# Shaping a minibinder for a deazaflavin-dependent nitroreductase

The target is a bacterial deazaflavin-dependent nitroreductase. Its binding site is made largely of loops, with nonpolar patches, a cluster of arginines and a neighbouring acidic helix.

Target sequence: MSEPTYTPPDLLLVGEDHVRAYRETCGETGYLWNGVPTLLLTVTGRRTGRSLTSALIFGRDGDDYLVVASMGGAPRHPSWYLNLQADPAATIQVRADELEVVARTASADEKPRLWKTMTDVWPNYDVYQSRTDRDIPVIVLTPYSHRHDHG

The binder has 79 residues and meets the target with two helices joined by a loop.

Starting sequence: MSLRERVIEFFLSLKAAALFAYLWEADRIAEEADENGEDSEEFQRKREEARKDLKKTYRKLDRQFQAALAEVRRLEAAQ

Co-folded model of the target and the binder:
Amino acid sequence: MSEPTYTPPDLLLVGEDHVRAYRETCGETGYLWNGVPTLLLTVTGRRTGRSLTSALIFGRDGDDYLVVASMGGAPRHPSWYLNLQADPAATIQVRADELEVVARTASADEKPRLWKTMTDVWPNYDVYQSRTDRDIPVIVLTPYSHRHDHG
Amino acid sequence: MSLRERVIEFFLSLKAAALFAYLWEADRIAEEADENGEDSEEFQRKREEARKDLKKTYRKLDRQFQAALAEVRRLEAAQ
């Protein structure tokens, strides 16, 4: 049995370049990043009200989308998470599909299950958690639909 | 762990460290731009410099990594 190892991402497509390529091609470039699916998350800047977009690995839990505020194990939360805490209304783009979502941080009761869902997608999240004392949040993004949906 | 696996792990961890340094810098620059209420040419220049620095570091690490892998291949072929 091969020994488990840390597999850092191949980072040829990073930051604003990732977002731009994803937008311009409806995800044909950028949807799969290092072999795993990503989405674009657009949040409201908590200080200016500007739209700010990040490309993030995502997972699924039923109809919900999951993202992780890991920042590679950095000691502080990424700004997109801070912005979601200030205004949980956001949009996501998954390939060509745009969805309005409402964000919440996974509760302590559900986090172990959702963390496992995310490490099944990207095992490196366990490595990122080991690098920090911060409890890395999992964020649940629930799509809006018409009035037939209930929260 | 084999010599090949140690070389791979070492360089992948160096690239990950470079990425995380860049992500921190980019996040900080975005926060500064948001605080000022505009995305001025100064903040655009800072972001571009950070991206250029990451790409320069990656090119250097890639060259070093390929040289290290070539040496491992030579050692393995000599066995």

All structures and binding effects here are a prediction model's estimates, and none has been measured. Each step tests one replacement in the binder against the reference, the best design so far.

## Step 1: Y58R

Is Y58R a gain-of-affinity replacement? No, predicted affinity is about the same. On helix 2, binder Tyr58 rests against target Leu11. Arginine touches both Leu11 and Leu12 of the target, so its long aliphatic stem may stand in for the ring. The reference keeps tyrosine.

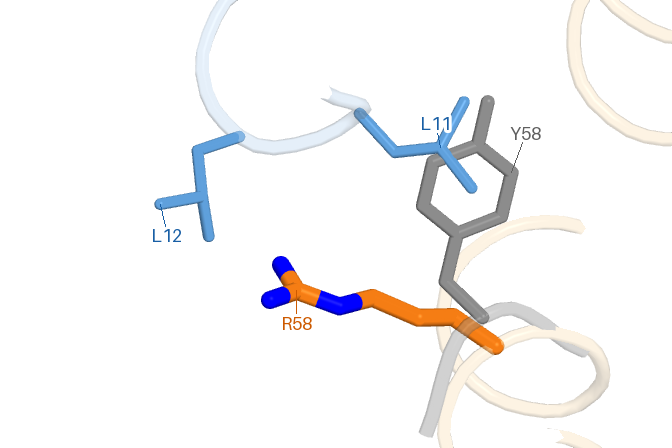
Y58R beside target Leu11 and Leu12, with the old side chain gray, the new one orange and target residues blue. These views use one predicted model apiece and draw its polar contacts as dashes; only those that persist from model to model count as bonds in the text.

## Step 2: Y22T

True or false: Y22T would favor binding. False; it is predicted to disfavor binding. Binder Tyr22, on helix 1, lies against target Val14. With threonine, the binder cannot be placed reliably, possibly because this short side chain covers too little of the valine. Tyrosine stays.

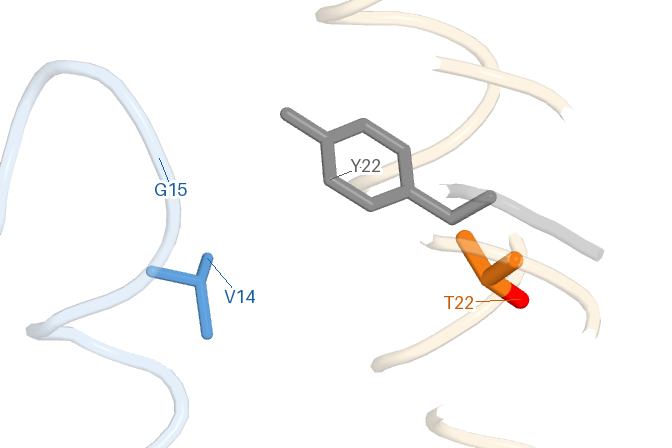
Y22T beside target Val14 and Gly15.

## Step 3: K55G

How would K55G change engagement with the target? Modelled engagement is essentially unchanged. Binder Lys55, on helix 2, forms a salt bridge with target Asp17 that glycine cannot make. Binder Arg51 also pairs with that aspartate, which may cushion the loss. The reference keeps lysine.

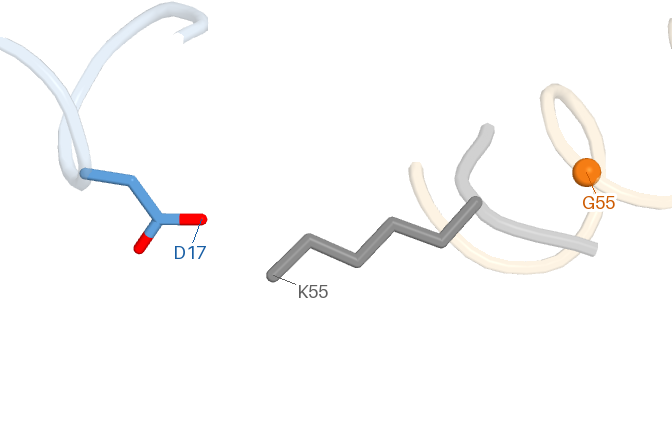
K55G beside target Asp17.

## Step 4: D34A

Does D34A disrupt association with the target? Yes, predicted association suffers. Binder Asp34, late in helix 1, hydrogen-bonds to Thr48 in the target's arginine-rich loop. Alanine offers neither a side-chain acceptor nor a negative charge, which may be why the binder's placement becomes uncertain. It is not kept.

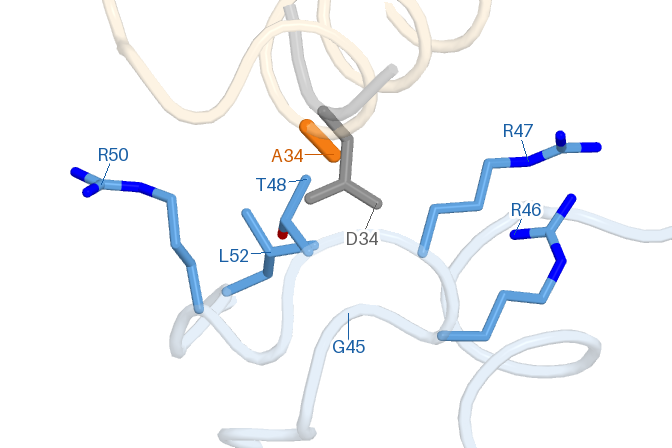
D34A beside target Gly45, Arg46, Arg47 and Thr48.

## Step 5: D34S

Imagine a binder that differs from the reference only by D34S. How would its affinity compare? It is predicted to be lower. Serine can hydrogen-bond, yet it too yields no dependable binding geometry. Holding the loop around target Thr48 seems to need aspartate's reach or charge, and aspartate stays.

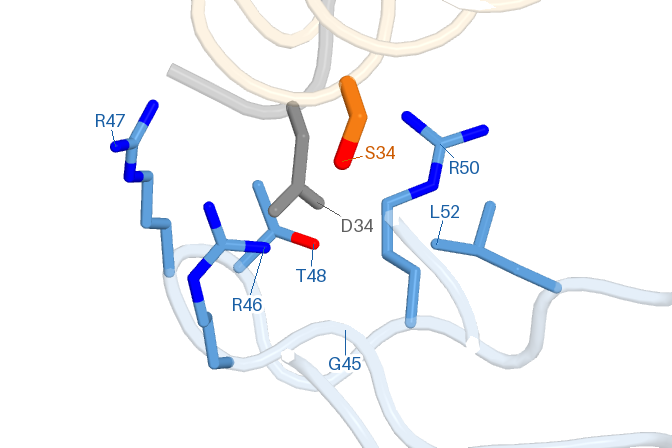
D34S beside target Gly45, Arg46, Arg47 and Thr48.

## Step 6: A16W

What verdict would you give A16W? Favorable; predicted binding goes up. Binder Ala16, on helix 1, has no consistent partner, whereas tryptophan reaches target Pro9, Trp33, Asn34 and Trp122. Its broad ring probably buries a largely nonpolar patch that alanine leaves open. Binder Ile8 and Leu19 also gain contacts, and A16W enters the reference.

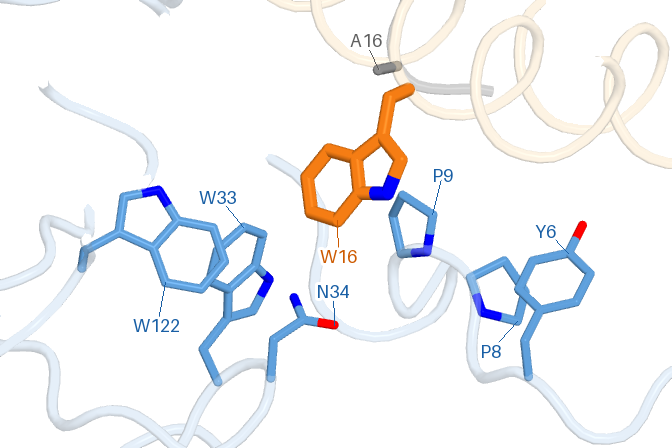
A16W among target Pro9, Trp33, Asn34 and Trp122.

## Step 7: E38R

Does E38R bring a gain in affinity? No, computed affinity hardly moves. Glu38, in the binder's loop, only grazes target Arg50, and arginine finds no lasting contact. The charge reversal apparently has little to disturb in this reference, which keeps glutamate.

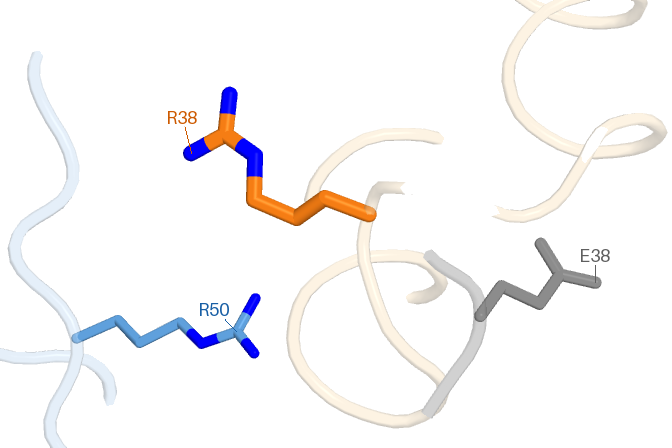
E38R near target Arg50, with the old binder laid onto the new pose.

## Step 8: W16M

True or false: W16M would favor binding. False; predicted binding is about the same. Methionine gives up target Pro9 and Asn34 but still meets target Trp33 and Trp122. A flexible, sulfur-containing chain suits aromatic surfaces, and a restored salt bridge from binder Glu35 to target Arg47 may also compensate. Tryptophan stays.

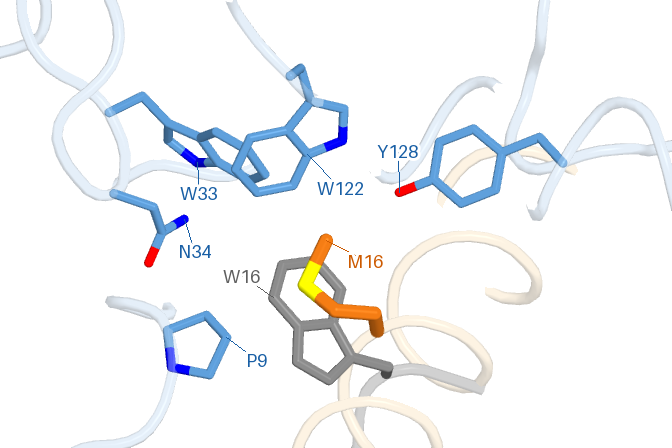
W16M among target Pro9, Trp33, Asn34 and Trp122.

## Step 9: D39S

How would D39S change engagement? It strengthens modelled engagement. Neither aspartate nor serine at this binder loop position holds on to the target, and a few contacts elsewhere disappear, so contacts do not explain the gain. An effect on loop shape is one possibility. D39S is carried forward.

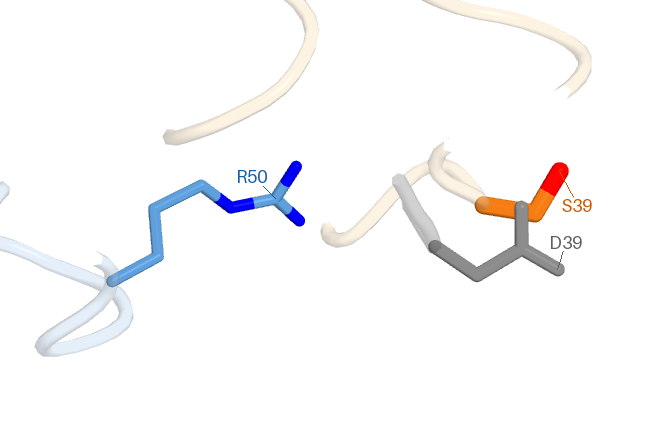
D39S near target Arg50.

## Step 10: L12M

Does L12M disrupt association? No, predicted association is unaffected. Binder Leu12, on helix 1, leans on target Tyr6, and methionine does likewise. These similarly sized nonpolar side chains appear interchangeable here, and the reference keeps leucine.

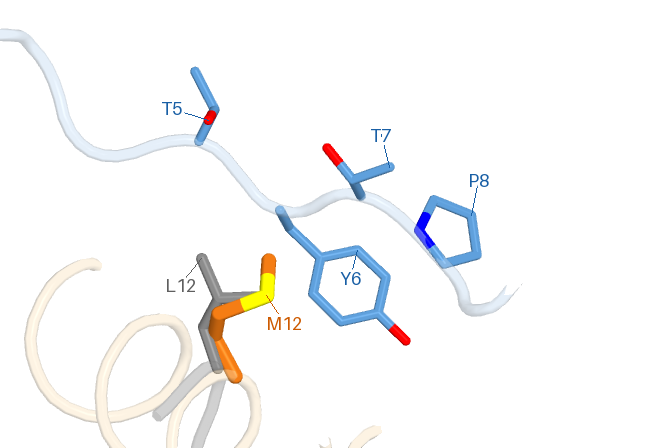
L12M beside target Thr5, Tyr6, Thr7 and Pro8.

## Step 11: K15D

Suppose the reference changes only by K15D. How would affinity compare? It is expected to be lower. Binder Lys15, on helix 1, hydrogen-bonds to target Tyr6 and lies along both that ring and target Pro9. Aspartate retains only the proline contact, probably because it lacks lysine's length and donor group. Lysine stays.

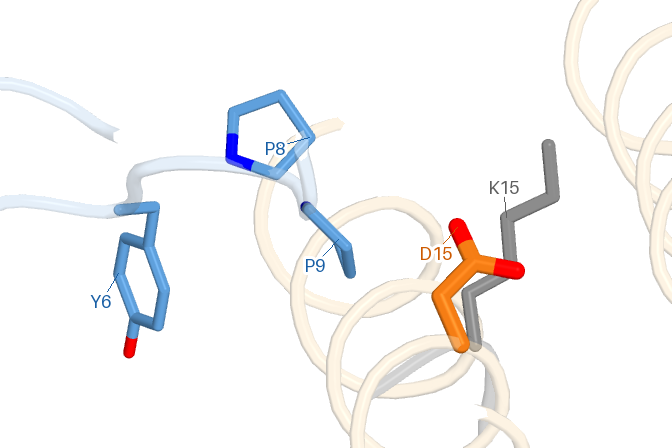
K15D beside target Tyr6, Pro8 and Pro9.

## Step 12: E38K

What verdict does E38K earn? Unfavorable; predicted binding goes down. In this reference, binder Glu38 makes a backbone hydrogen bond to target Arg50, and with lysine the contact vanishes. Charge repulsion may contribute, although arginine is tolerated in step 7, perhaps because that reference has no such bond to lose. Glutamate stays.

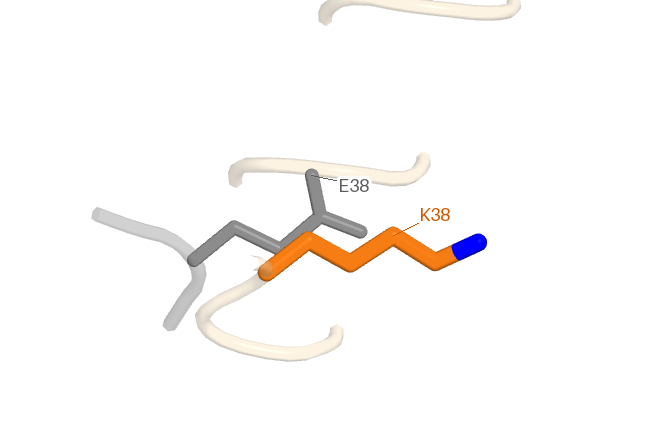
E38K, with no target residue close enough to be drawn.

## Step 13: W24I

Is W24I a gain-of-affinity replacement? No, predicted affinity holds level. Binder Trp24, on helix 1, covers target Met71, Ala74 and Pro75. Isoleucine keeps the methionine and alanine contacts, suggesting that a smaller nonpolar group suffices. The reference retains tryptophan.

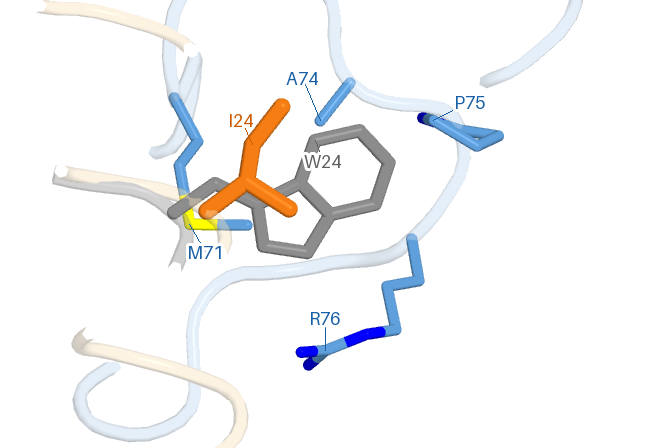
W24I beside target Met71, Ala74, Pro75 and Arg76.

## Step 14: E31Q

True or false: E31Q would favor binding. False; computed binding is roughly unchanged. Binder Glu31, on helix 1, forms a salt bridge with target Arg46 and touches target Ser79, while neutral glutamine merely brushes the arginine. A new contact between binder Phe43 and target Leu52 may offset the loss. Glutamate stays.

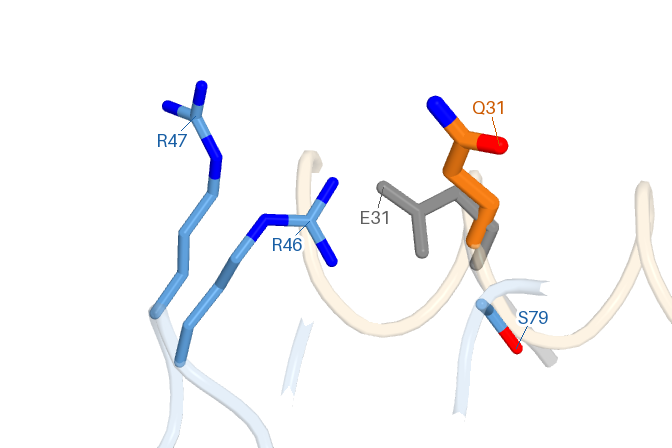
E31Q beside target Arg46, Arg47 and Ser79.

## Step 15: R59Y

How would R59Y alter engagement? It is predicted to strengthen it. Neither side chain at this helix 2 position contacts the target consistently, so the benefit may be indirect. Elsewhere, binder Leu12, Trp16 and Phe43 gain contacts with target Thr7, Pro8 and Leu52, respectively. R59Y joins the reference.

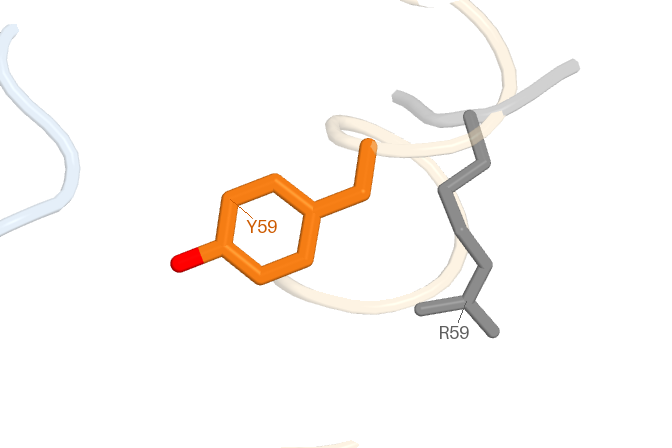
R59Y, with no target residue near enough to be shown.

## Step 16: S40E

Does S40E disrupt association? No, modelled association stays about the same. Binder Ser40, at the start of helix 2, scarcely reaches target Arg50, whereas glutamate forms a salt bridge with it. The cost of desolvating the charges, or lost packing between binder Asp34 and target Thr48, may cancel the benefit. Serine stays.

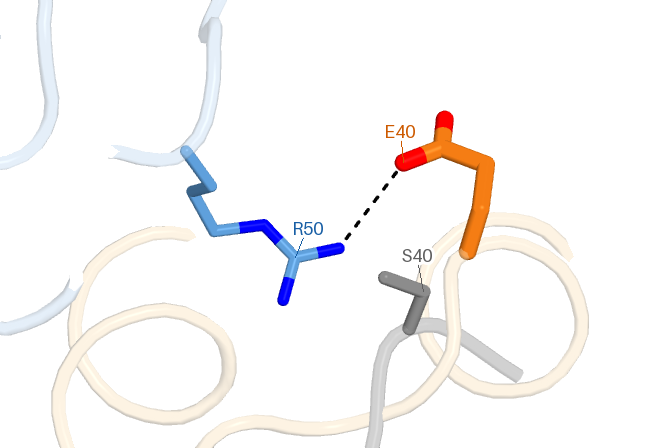
S40E beside target Arg50.

## Step 17: W16F

Imagine the reference altered only by W16F. How would its affinity compare? Predicted affinity is far lower. Binder Trp16 now hydrogen-bonds to the backbone of target Thr7 and lies along target Thr7, Pro8 and Pro9. Phenylalanine loses that whole stretch, though it keeps target Trp33, Asn34 and Trp122. Binder Leu12 and Leu19 lose contacts with the same stretch.

Smaller size and a missing donor cannot be the whole explanation, since methionine is tolerated in an earlier reference. Perhaps a flexible chain adapts where a rigid phenyl ring cannot. Tryptophan stays.

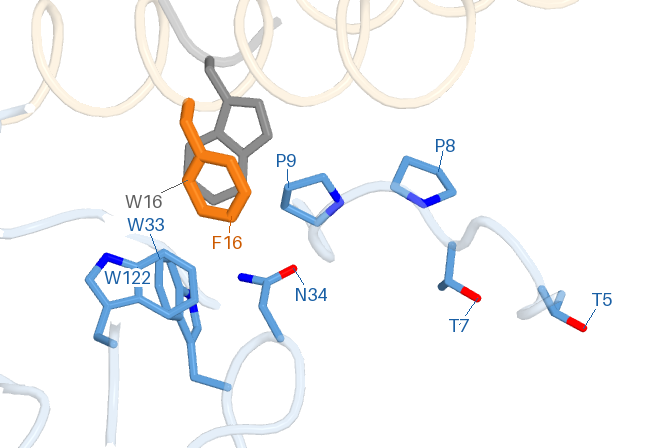
W16F among target Thr7, Pro8, Pro9, Trp33, Asn34 and Trp122.

## Step 18: L54Y

What verdict would you give L54Y? Favorable; computed binding rises. Binder Leu54, on helix 2, touches target Leu11 and Val14. Tyrosine keeps the valine contact and hydrogen-bonds to the backbone of target Leu11, while binder Trp16 gains that leucine but loses its bond to target Thr7. A ring tipped with a hydroxyl plausibly suits a nonpolar patch with accessible backbone. L54Y is carried forward.

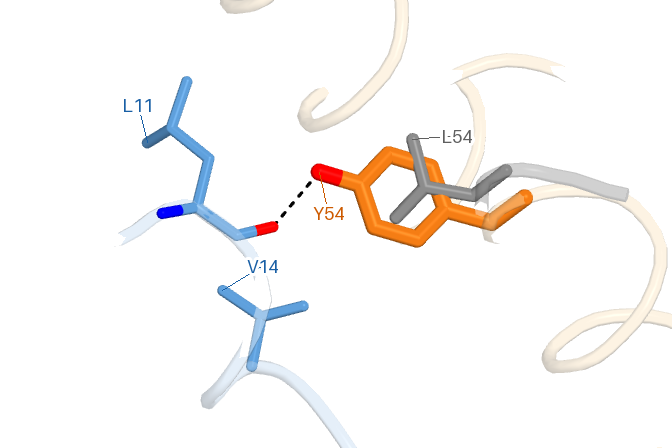
L54Y beside target Leu11 and Val14.

## Step 19: F43Q

Does F43Q bring a gain in affinity? No, it reduces predicted affinity. Binder Phe43, on helix 2, sits against target Leu52, whereas polar glutamine only skims target Arg50. Lost nonpolar packing is a likely cause, and binder Tyr22 and Asp27 shed contacts too. Phenylalanine stays.

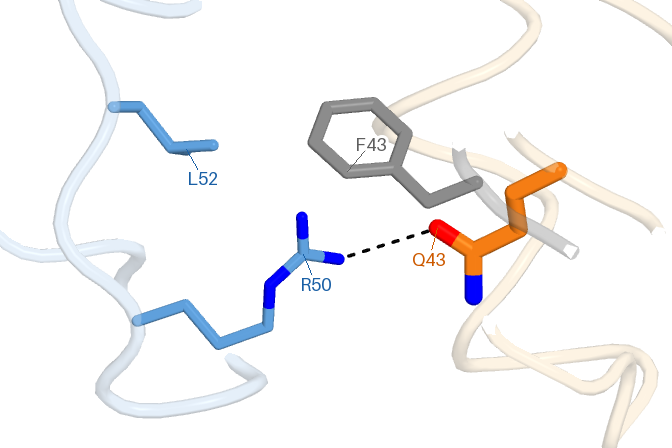
F43Q beside target Arg50 and Leu52.

## The resulting design: A16W+D39S+L54Y+R59Y

The best design overall is predicted to bind far better than the start, and its interface is modelled with confidence.

Final sequence: MSLRERVIEFFLSLKWAALFAYLWEADRIAEEADENGESSEEFQRKREEARKDYKKTYYKLDRQFQAALAEVRRLEAAQ

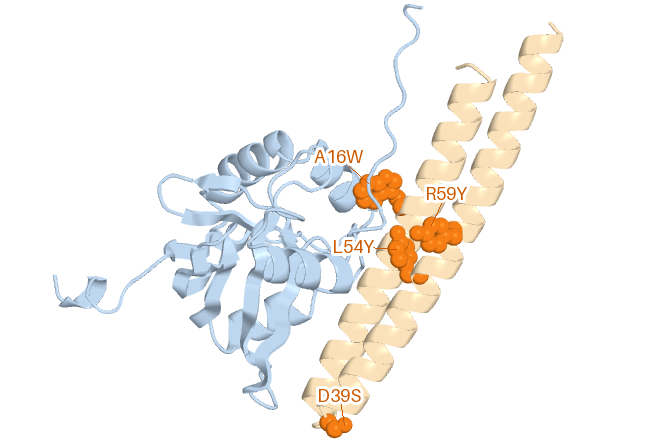
The whole final complex, with the target pale blue, the binder pale orange and side chains that differ from the start as orange spheres.

## What this target wants from a binder

The predictions favor large side chains on the target's nonpolar patches. Binder Trp16 covers target Leu11, Trp33 and Trp122, binder Tyr22 and Tyr54 share target Val14, and binder Phe43 meets target Leu52. The tyrosine at 54 also supplies a hydrogen bond to the target's backbone.

Among polar residues, the predictions favor binder Asp34, which hydrogen-bonds along target Arg46 to Thr48, together with binder Lys15 and Glu38. Binder Ser39 and Tyr59 help for less clear reasons, though the tyrosine touches target Leu12 in the final complex. Binder Asp27 contacts target Arg76 and Ser79, but no replacement tests it.

Binder positions 12, 24, 31, 40, 55 and 58 tolerate the replacements tried, and adding or removing a salt bridge need not change predicted binding. The predictions argue against phenylalanine at binder position 16 above all, and also against aspartate at 15, threonine at 22, alanine or serine at 34, lysine at 38 and glutamine at 43.